# Editing a nanobody against a DUF2218 protein

How can a binder cover a greasy patch that is bordered by negative charge? Nonpolar side chains favor burial, whereas carboxylates are costly to take out of water unless they find polar partners. A largely helical site on a DUF2218 domain-containing protein from Alphaproteobacteria presents both.

Target sequence: MYSKSVNYKFTSFTSAKIAAGHCTEYLSRHVVKLEMTSLTITVSKESEVSISANFDDISNLKKFDGLVSSLVSELRDAFDFKENNKSSVCVFNYQKETTVDTVKLN

Starting nanobody (VHH): QWQLVESGGGLVQAGGSLRLSCTASGFTLSDHLTGWYRQTAGNEREWVAFISRRGLTFYADSVKGRFTISRDNAKNTVYLQMNSLKPEDTAVYYCATSEGKDVDNPSWGQGTPVTVSS

The two are predicted to dock like this:
């Protein structure tokens, strides 16, 4: 299992919230097609948006990199932010079986 | 000198529609991230909608599906079409532009008040 982590540090919490919503709409459409085993998107009070996606096949992680490049291009048209990307091998994964609900951003 | 002039505010009943306009003079709107904030008495301004330089649109969750931002570059004007208005949309609406890509340091217009009655 392979993991891709992306972190965007924005200039304000307002920018981070707007960007997190955009990231969610942009990436969630591709979960099934890219066979992501998980997709998590968070926003912090420190104005950071974090995206974590897991894959069984590294070729799908590489396709995800293409999506991230396009997403970054859209975000750069509206926001300033610092970017940090990592690709990793997953050494442990636990996931509680739950129903996932949409969370509203304030 | 750079100016933003908002218009189109007023009194409307719940469920109604308004279109706000913002015309720029002294600079080209499409060179900037442009959009709308709103403010109620005693509260901070909140963002409503933005349009990027290449025309990408962004909306607050509270207005998504009801409001539409658009730009007419020939008229140097940005619009906010507000449909299905609710009493909680009552606010002073400000047109705003940011130099570059900073939504937190905008230049402001004078504001146009919108009142939505129940």
């Amino acid at each position: 299992m392979y993991s891709k982590s992306v972190n965007y540090k924005f200039t304000s919490f307002t920018s981070a919230k707007i960007a997190a919503g955009h990231c969610t709409e942009y990436l969630s459409r591709h979960v099934v097609k890219l066979e992501m085993t998980s997709l998590t998107i968070t926003v912090s009070k420190e104005s950071e948006v974090s995206i974590s996606a897991n894959f069984d096949d590294i070729s799908n992680l590489k396709k995800f990199d293409g999506l991230v490049s396009s997403l970054v291009s859209e975000l750069r048209d509206a926001f300033d932010f610092k970017e940090n990307n990592k690709s990793s091998v997953c050494v442990f994964n636990y996931q509680k079986e739950t129903t996932v609900d949409t969370v509203k951003l304030n | 000198q750079w100016q933003l002039v908002e218009s189109g505010g007023g009194l409307v009943q719940a469920g109604g529609s308004l279109r706000l306009s913002c015309t720029a003079s002294g600079f080209t709107l499409s060179d900037h991230l442009t959009g709308w904030y709103r403010q109620t008495a005693g509260n901070e301004r909140e963002w409503v909608a933005f349009i990027s330089r290449r025309g990408l649109t962004f909306y607050a969750d509270s207005v998504k599906g009801r409001f539409t931002i658009s730009r007419d570059n020939a008229k140097n004007t940005v619009y906010l079409q507000m449909n299905s208005l609710k009493p909680e949309d009552t606010a002073v609406y400000y047109c705003a532009t940011s130099e570059g890509k900073d939504v937190d340091n905008p230049s402001w217009g004078q504001g146009t008040p919108v009142t939505v009655s129940s």

All structures and binding outcomes here are computed, and none comes from an assay. Numbering is sequential along each chain, not by an antibody scheme, and residues are the binder's unless assigned to the target.

At the start, Leu33, Trp47, Phe50 and Phe58 together cover target Ile18, His22, Ala78 and Phe79. In the CDR2 loop, Ser52, Arg53 and Arg54 surround target Asp77. Framework Lys64 pairs with target Glu25, while CDR3 reaches target Ser12, Ser15 and the region around Phe79. Each candidate is made from the current lead and compared with it, beginning with this design.

## R54K

Can lysine stand in for arginine at CDR2 position 54?

Prediction: R54K leaves expected binding about the same, and the starting design remains the current lead. The salt bridge to target Asp77 disappears, but the backbone hydrogen bond and packing against that residue persist. This particular bridge therefore seems dispensable.

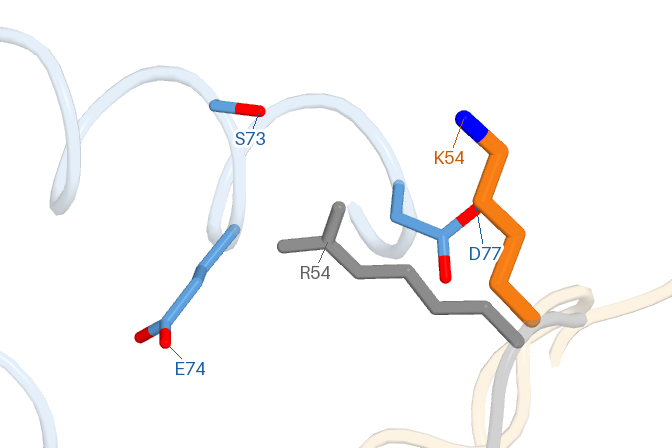
R54K beside target Ser73, Glu74 and Asp77, with the old side chain gray, the new one orange and target residues blue. Only one of the repeated predictions is pictured each time, with dashes for its possible hydrogen bonds; the text follows the consensus of the predictions, so the two can differ.

## G100R

What happens when Gly100 in CDR3 becomes arginine?

Prediction: G100R makes no appreciable difference to predicted binding and is set aside. Glycine has no consistent target contact, and arginine only grazes target Asp80, while Asp104 stops packing against target Ser12. Placing a positive charge near an acid does not guarantee a salt bridge.

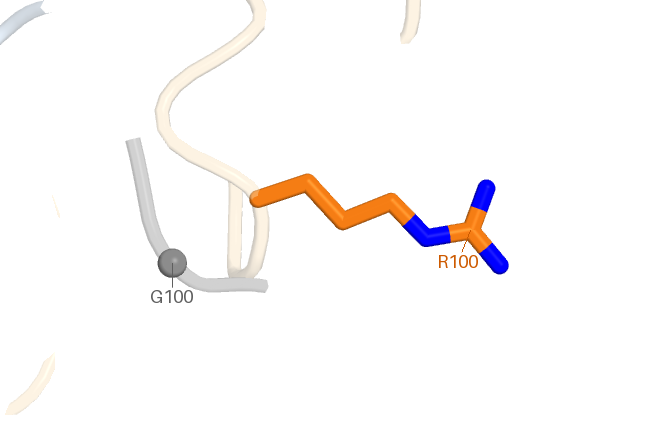
G100R, with no target residue near enough to draw.

## R53P and G100R

What if proline replaces Arg53 while Gly100 becomes arginine?

Prediction: R53P with G100R brings a predicted gain, and both edits enter the current lead. Position 53 trades its salt bridge with target Asp77 for packing against it. Arg100 again only brushes target Asp80, and Asp104 again loses its packing with target Ser12. Since G100R alone is neutral, the comparison points to R53P, at least alongside Arg100. A nonpolar residue may fit better here than a second arginine next to Arg54.

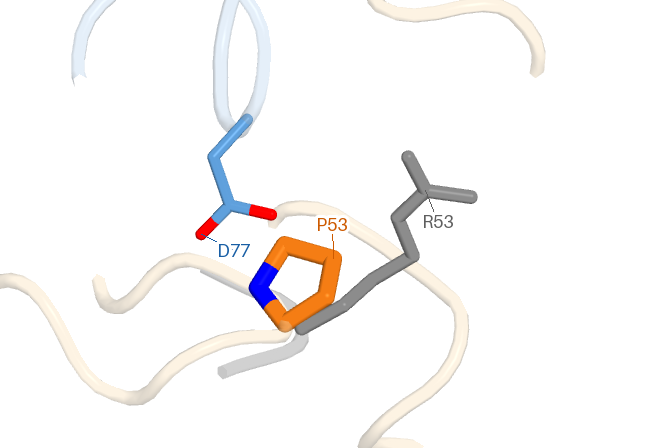
R53P beside target Asp77.

## F58N

How does asparagine fare in place of Phe58?

Prediction: F58N causes a large predicted loss and is dropped. The phenyl ring rests against target Ile18, His22 and Ala78, whereas the variant cannot be placed reliably on the target. A short polar amide is probably a poor cover for this mostly nonpolar surface.

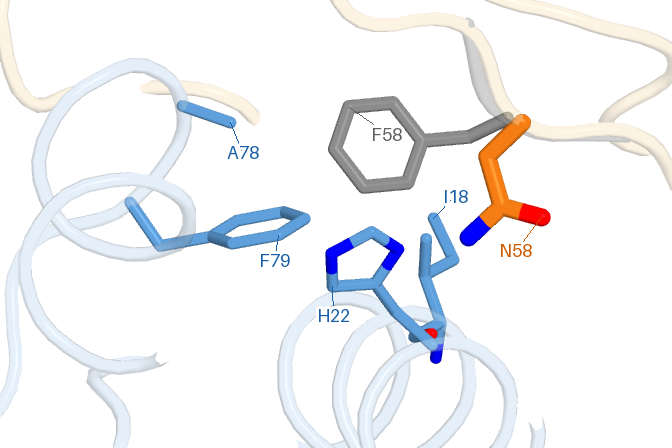
F58N overlaid on the earlier design's pose, with target Ile18, His22, Ala78 and Phe79.

## S52F and P53N

What follows from phenylalanine at position 52 and asparagine at 53?

Prediction: Together, S52F and P53N are expected to hurt badly, so neither is kept. Ser52 hydrogen-bonds to target Asp77, and both original residues lie against it. No dependable binding arrangement emerges after the edits. Crowding and loss of the hydroxyl are plausible causes, but the two substitutions cannot be judged separately.

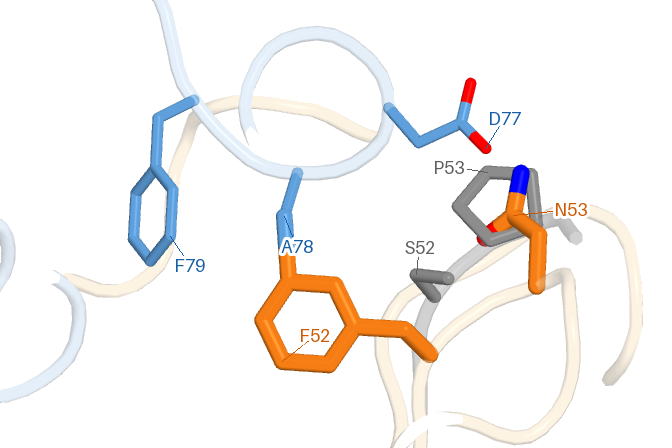
S52F and P53N with target Asp77, Ala78 and Phe79.

## R54S

What does serine do in place of Arg54?

Prediction: With R54S, predicted binding is weaker, and arginine stays. Serine keeps the backbone hydrogen bond to target Asp77 and adds one from its side chain, but gives up packing there and the hydrogen bonds to target Ser73. Given that lysine is tolerated, length or positive charge may matter more than an extra hydrogen bond.

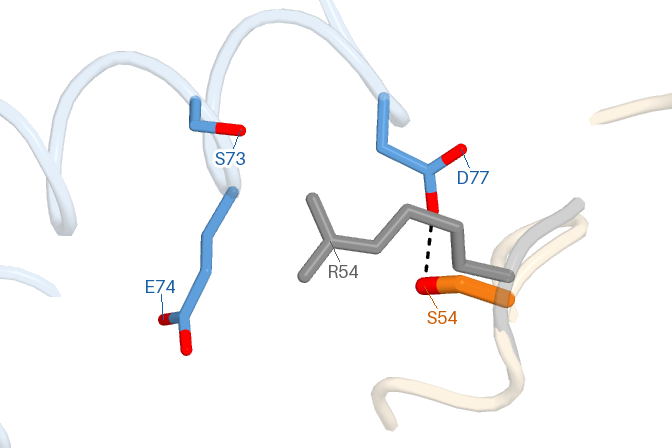
R54S near target Ser73, Glu74 and Asp77.

## L33D and K101Y

How does aspartate at CDR1 position 33 combine with tyrosine at CDR3 position 101?

Prediction: L33D with K101Y gives a large predicted loss, and both are discarded. In the current lead, Leu33 touches target Ala78, while Lys101 lies along target Ala78 and Phe79 and hydrogen-bonds to the backbone of target Arg76. The variant has no trustworthy pose. Burying an acid could be costly, though the bulky tyrosine could also be responsible.

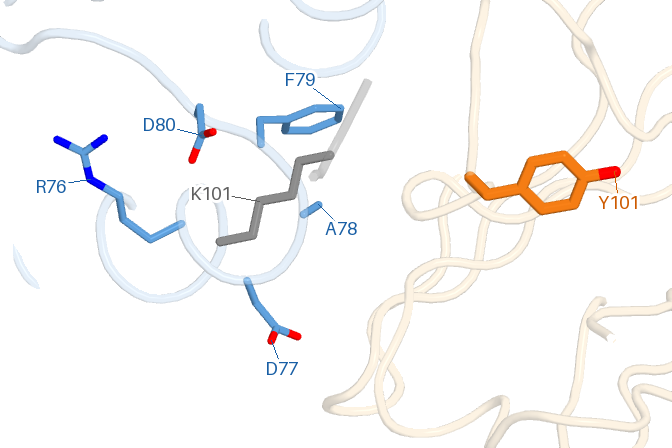
K101Y overlaid on the earlier design's pose, with target Arg76 through Asp80.

## L56K

Does exchanging Leu56 for lysine matter?

Prediction: L56K is expected to be roughly neutral and is not adopted. Lysine preserves leucine's packing against target Glu74 and adds a salt bridge to it, while Ser52 gains contact with target Ala78. The attraction may only repay the cost of pulling both charges partly out of water.

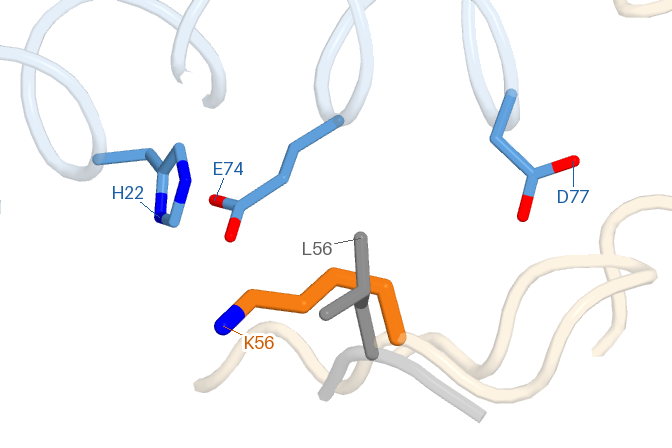
L56K with target His22, Glu74 and Asp77.

## H32Y and R54K

What if His32 becomes tyrosine and Arg54 becomes lysine?

Prediction: H32Y with R54K leaves modelled binding essentially level, so the current lead stands. Neither residue at 32 makes a lasting target contact. Lys54 keeps hold of target Asp77 but loses arginine's hydrogen bonds to target Ser73. Elsewhere, Ser52 meets target Ala78 and Leu56 meets target His22, while Val103 parts from target Phe79. These shifts may offset one another.

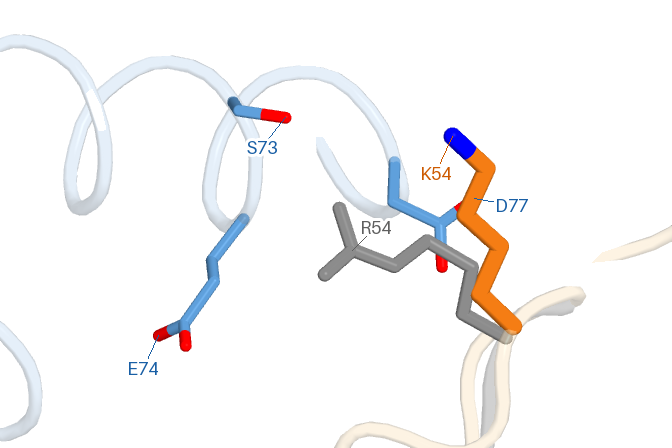
R54K with target Ser73, Glu74 and Asp77.

## F58Q

How does glutamine compare with Phe58?

Prediction: Expected binding is far weaker with F58Q, which is rejected. No credible pose replaces the one in which the ring meets target Ile18, His22 and Ala78. Glutamine is longer than asparagine yet also fares badly, suggesting that polarity is the shared problem.

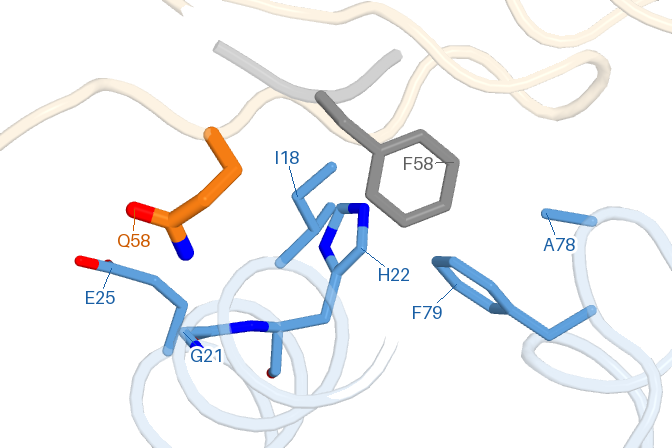
F58Q amid target Ile18, His22, Glu25, Ala78 and Phe79.

## S52N

Can asparagine take over from Ser52?

Prediction: S52N produces a large predicted loss, so serine is retained. Serine both touches and hydrogen-bonds to target Asp77, but the variant's placement is too uncertain to assign contacts. Asparagine can also donate hydrogen bonds, so the position probably depends on serine's small size or precise geometry.

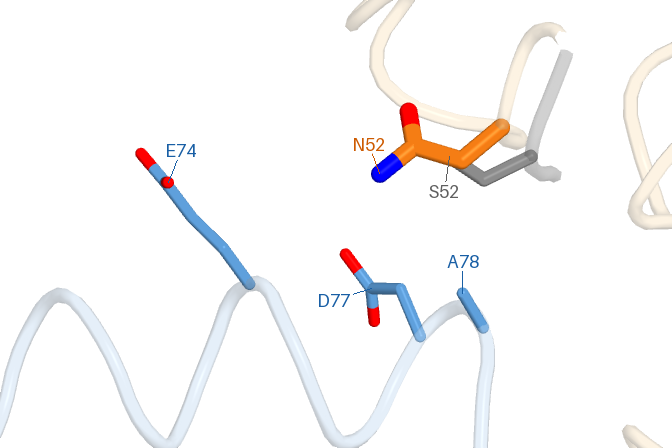
S52N near target Glu74, Asp77 and Ala78.

## G55K

What comes of putting lysine at Gly55?

Prediction: G55K has little predicted effect and is not carried forward. Both glycine and lysine merely skim target Asp77. The added side chain probably stays in solvent, where its charge contributes little.

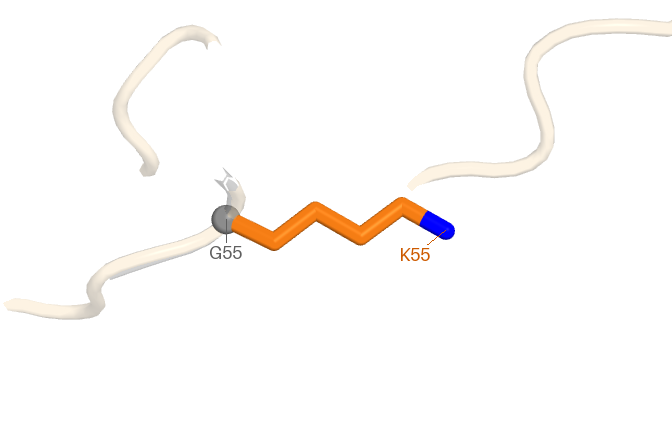
G55K, with no target residue within drawing range.

## K101S

What happens when Lys101 is shortened to serine?

Prediction: K101S is expected to help, and this candidate becomes the current lead. Lysine's contacts with target Arg76, Ala78 and Phe79 give way to a hydrogen bond from serine's backbone to target Thr11 and packing against target Asp80. Arg100 now settles against target Ala78 and Phe79, and Ser52 also reaches target Ala78. The smaller residue may let CDR3 rearrange so that its neighbor takes over the vacated surface.

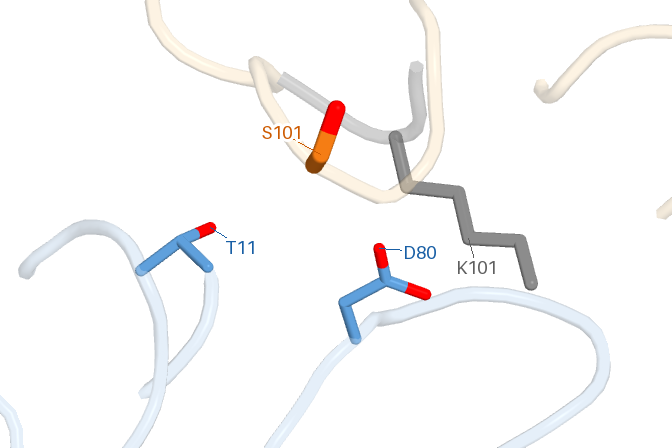
K101S with target Thr11 and Asp80, the old binder overlaid on the new pose.

## F58L

How does leucine fare in place of Phe58?

Prediction: F58L makes predicted binding stronger and joins the current lead. Leucine keeps contact with target Ile18 and His22 and meets target Phe79 instead of Ala78, although Arg54 loses a hydrogen bond to target Ser73. Taken with the two amides, this suggests that the position needs a hydrophobic group, and that a branched one fits better than a flat ring.

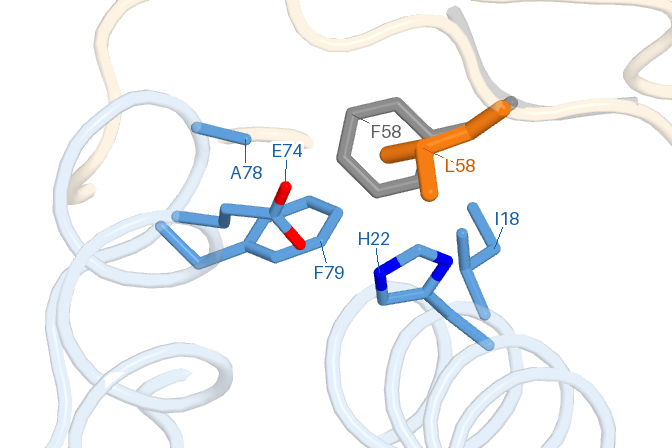
F58L among target Ile18, His22, Glu74, Ala78 and Phe79.

## F50D and L56R

What is the effect of aspartate at position 50 with arginine at 56?

Prediction: F50D with L56R is expected to hurt severely, and neither is adopted. Phe50 covers target Ile18 and Phe79, and Leu56 leans on target Glu74, but the variant finds no convincing pose. Because position 56 tolerates lysine, an acid facing the nonpolar patch is the likelier cause, although neither edit is tested alone.

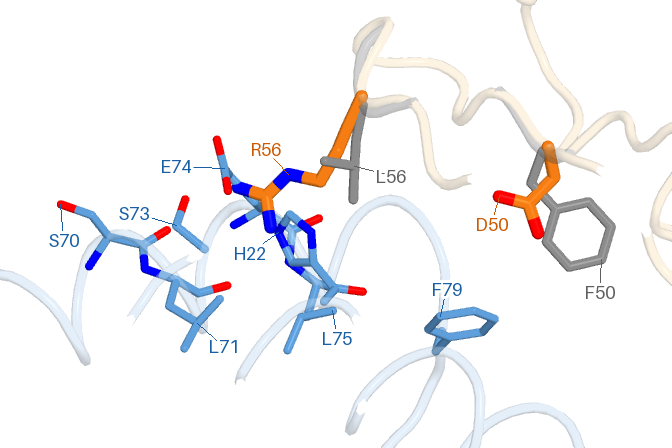
F50D and L56R overlaid on the earlier design's pose, with target residues including His22, Glu74 and Phe79.

## D102V

Does replacing Asp102 in CDR3 with valine matter?

Prediction: D102V carries a large predicted loss, so aspartate stays. It only brushes target Thr11, and valine makes no stable contact, so direct interactions do not explain the result. Elsewhere, Leu33 and Phe50 lose their packing with target Phe79, as does Arg100 with target Asp77. Asp102 may support a loop shape on which the wider interface depends.

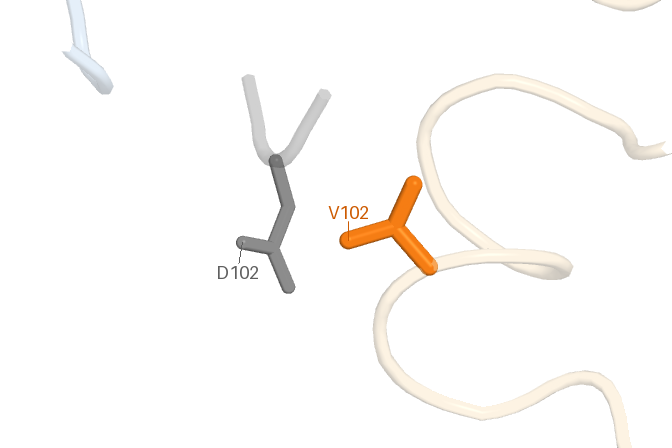
D102V, with the old binder overlaid on the new pose and no target residue close enough to draw.

## P53L

Can leucine substitute for Pro53?

Prediction: With P53L, expected binding is about unchanged, and proline is kept. Packing against target Asp77 is replaced by a hydrogen bond from leucine's backbone to the same residue. Proline's rigid ring thus appears unnecessary, since another nonpolar residue serves about as well.

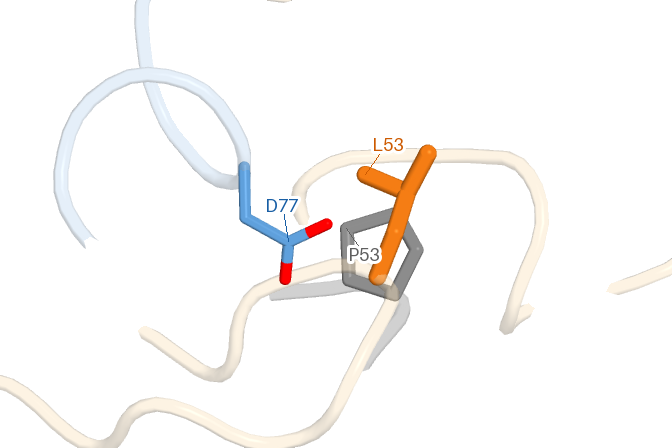
P53L beside target Asp77.

## The resulting design

The best design combines R53P, F58L, G100R and K101S. Its predicted binding is far stronger than that of the starting nanobody, and its interface is modelled with confidence.

Final sequence: QWQLVESGGGLVQAGGSLRLSCTASGFTLSDHLTGWYRQTAGNEREWVAFISPRGLTLYADSVKGRFTISRDNAKNTVYLQMNSLKPEDTAVYYCATSERSDVDNPSWGQGTPVTVSS

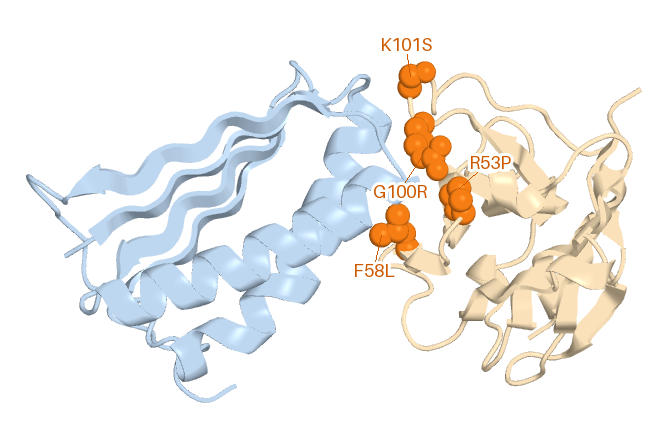
The final complex, with the target pale blue, the binder pale orange and side chains that differ from the start as orange spheres.

## What does this target want from a binder?

The predictions favor a hydrophobic cover for target Ile18, His22, Ala78 and Phe79, supplied by Leu33, Trp47, Phe50 and Leu58. The evidence is clearest at 58, where leucine outperforms phenylalanine. Positions 33 and 50 are edited only in pairs, and Trp47 is untested, as is the Lys64 salt bridge to target Glu25.

Around target Asp77, they favor a small hydrogen-bonding serine at 52, proline or leucine at 53, and a long positive side chain at 54. In CDR3, they favor serine at 101, alongside which Arg100 lies over target Ala78 and Phe79 and, in the final design, pairs with target Asp77.

The predictions argue against polar amides at 58, larger residues at 52, serine at 54 and, less certainly, acids at 33 or 50. They also favor keeping Asp102 despite its scant contact. Extra lysines at 55 or 56 bring no expected benefit, so fit appears to matter more at this site than simply adding positive charge.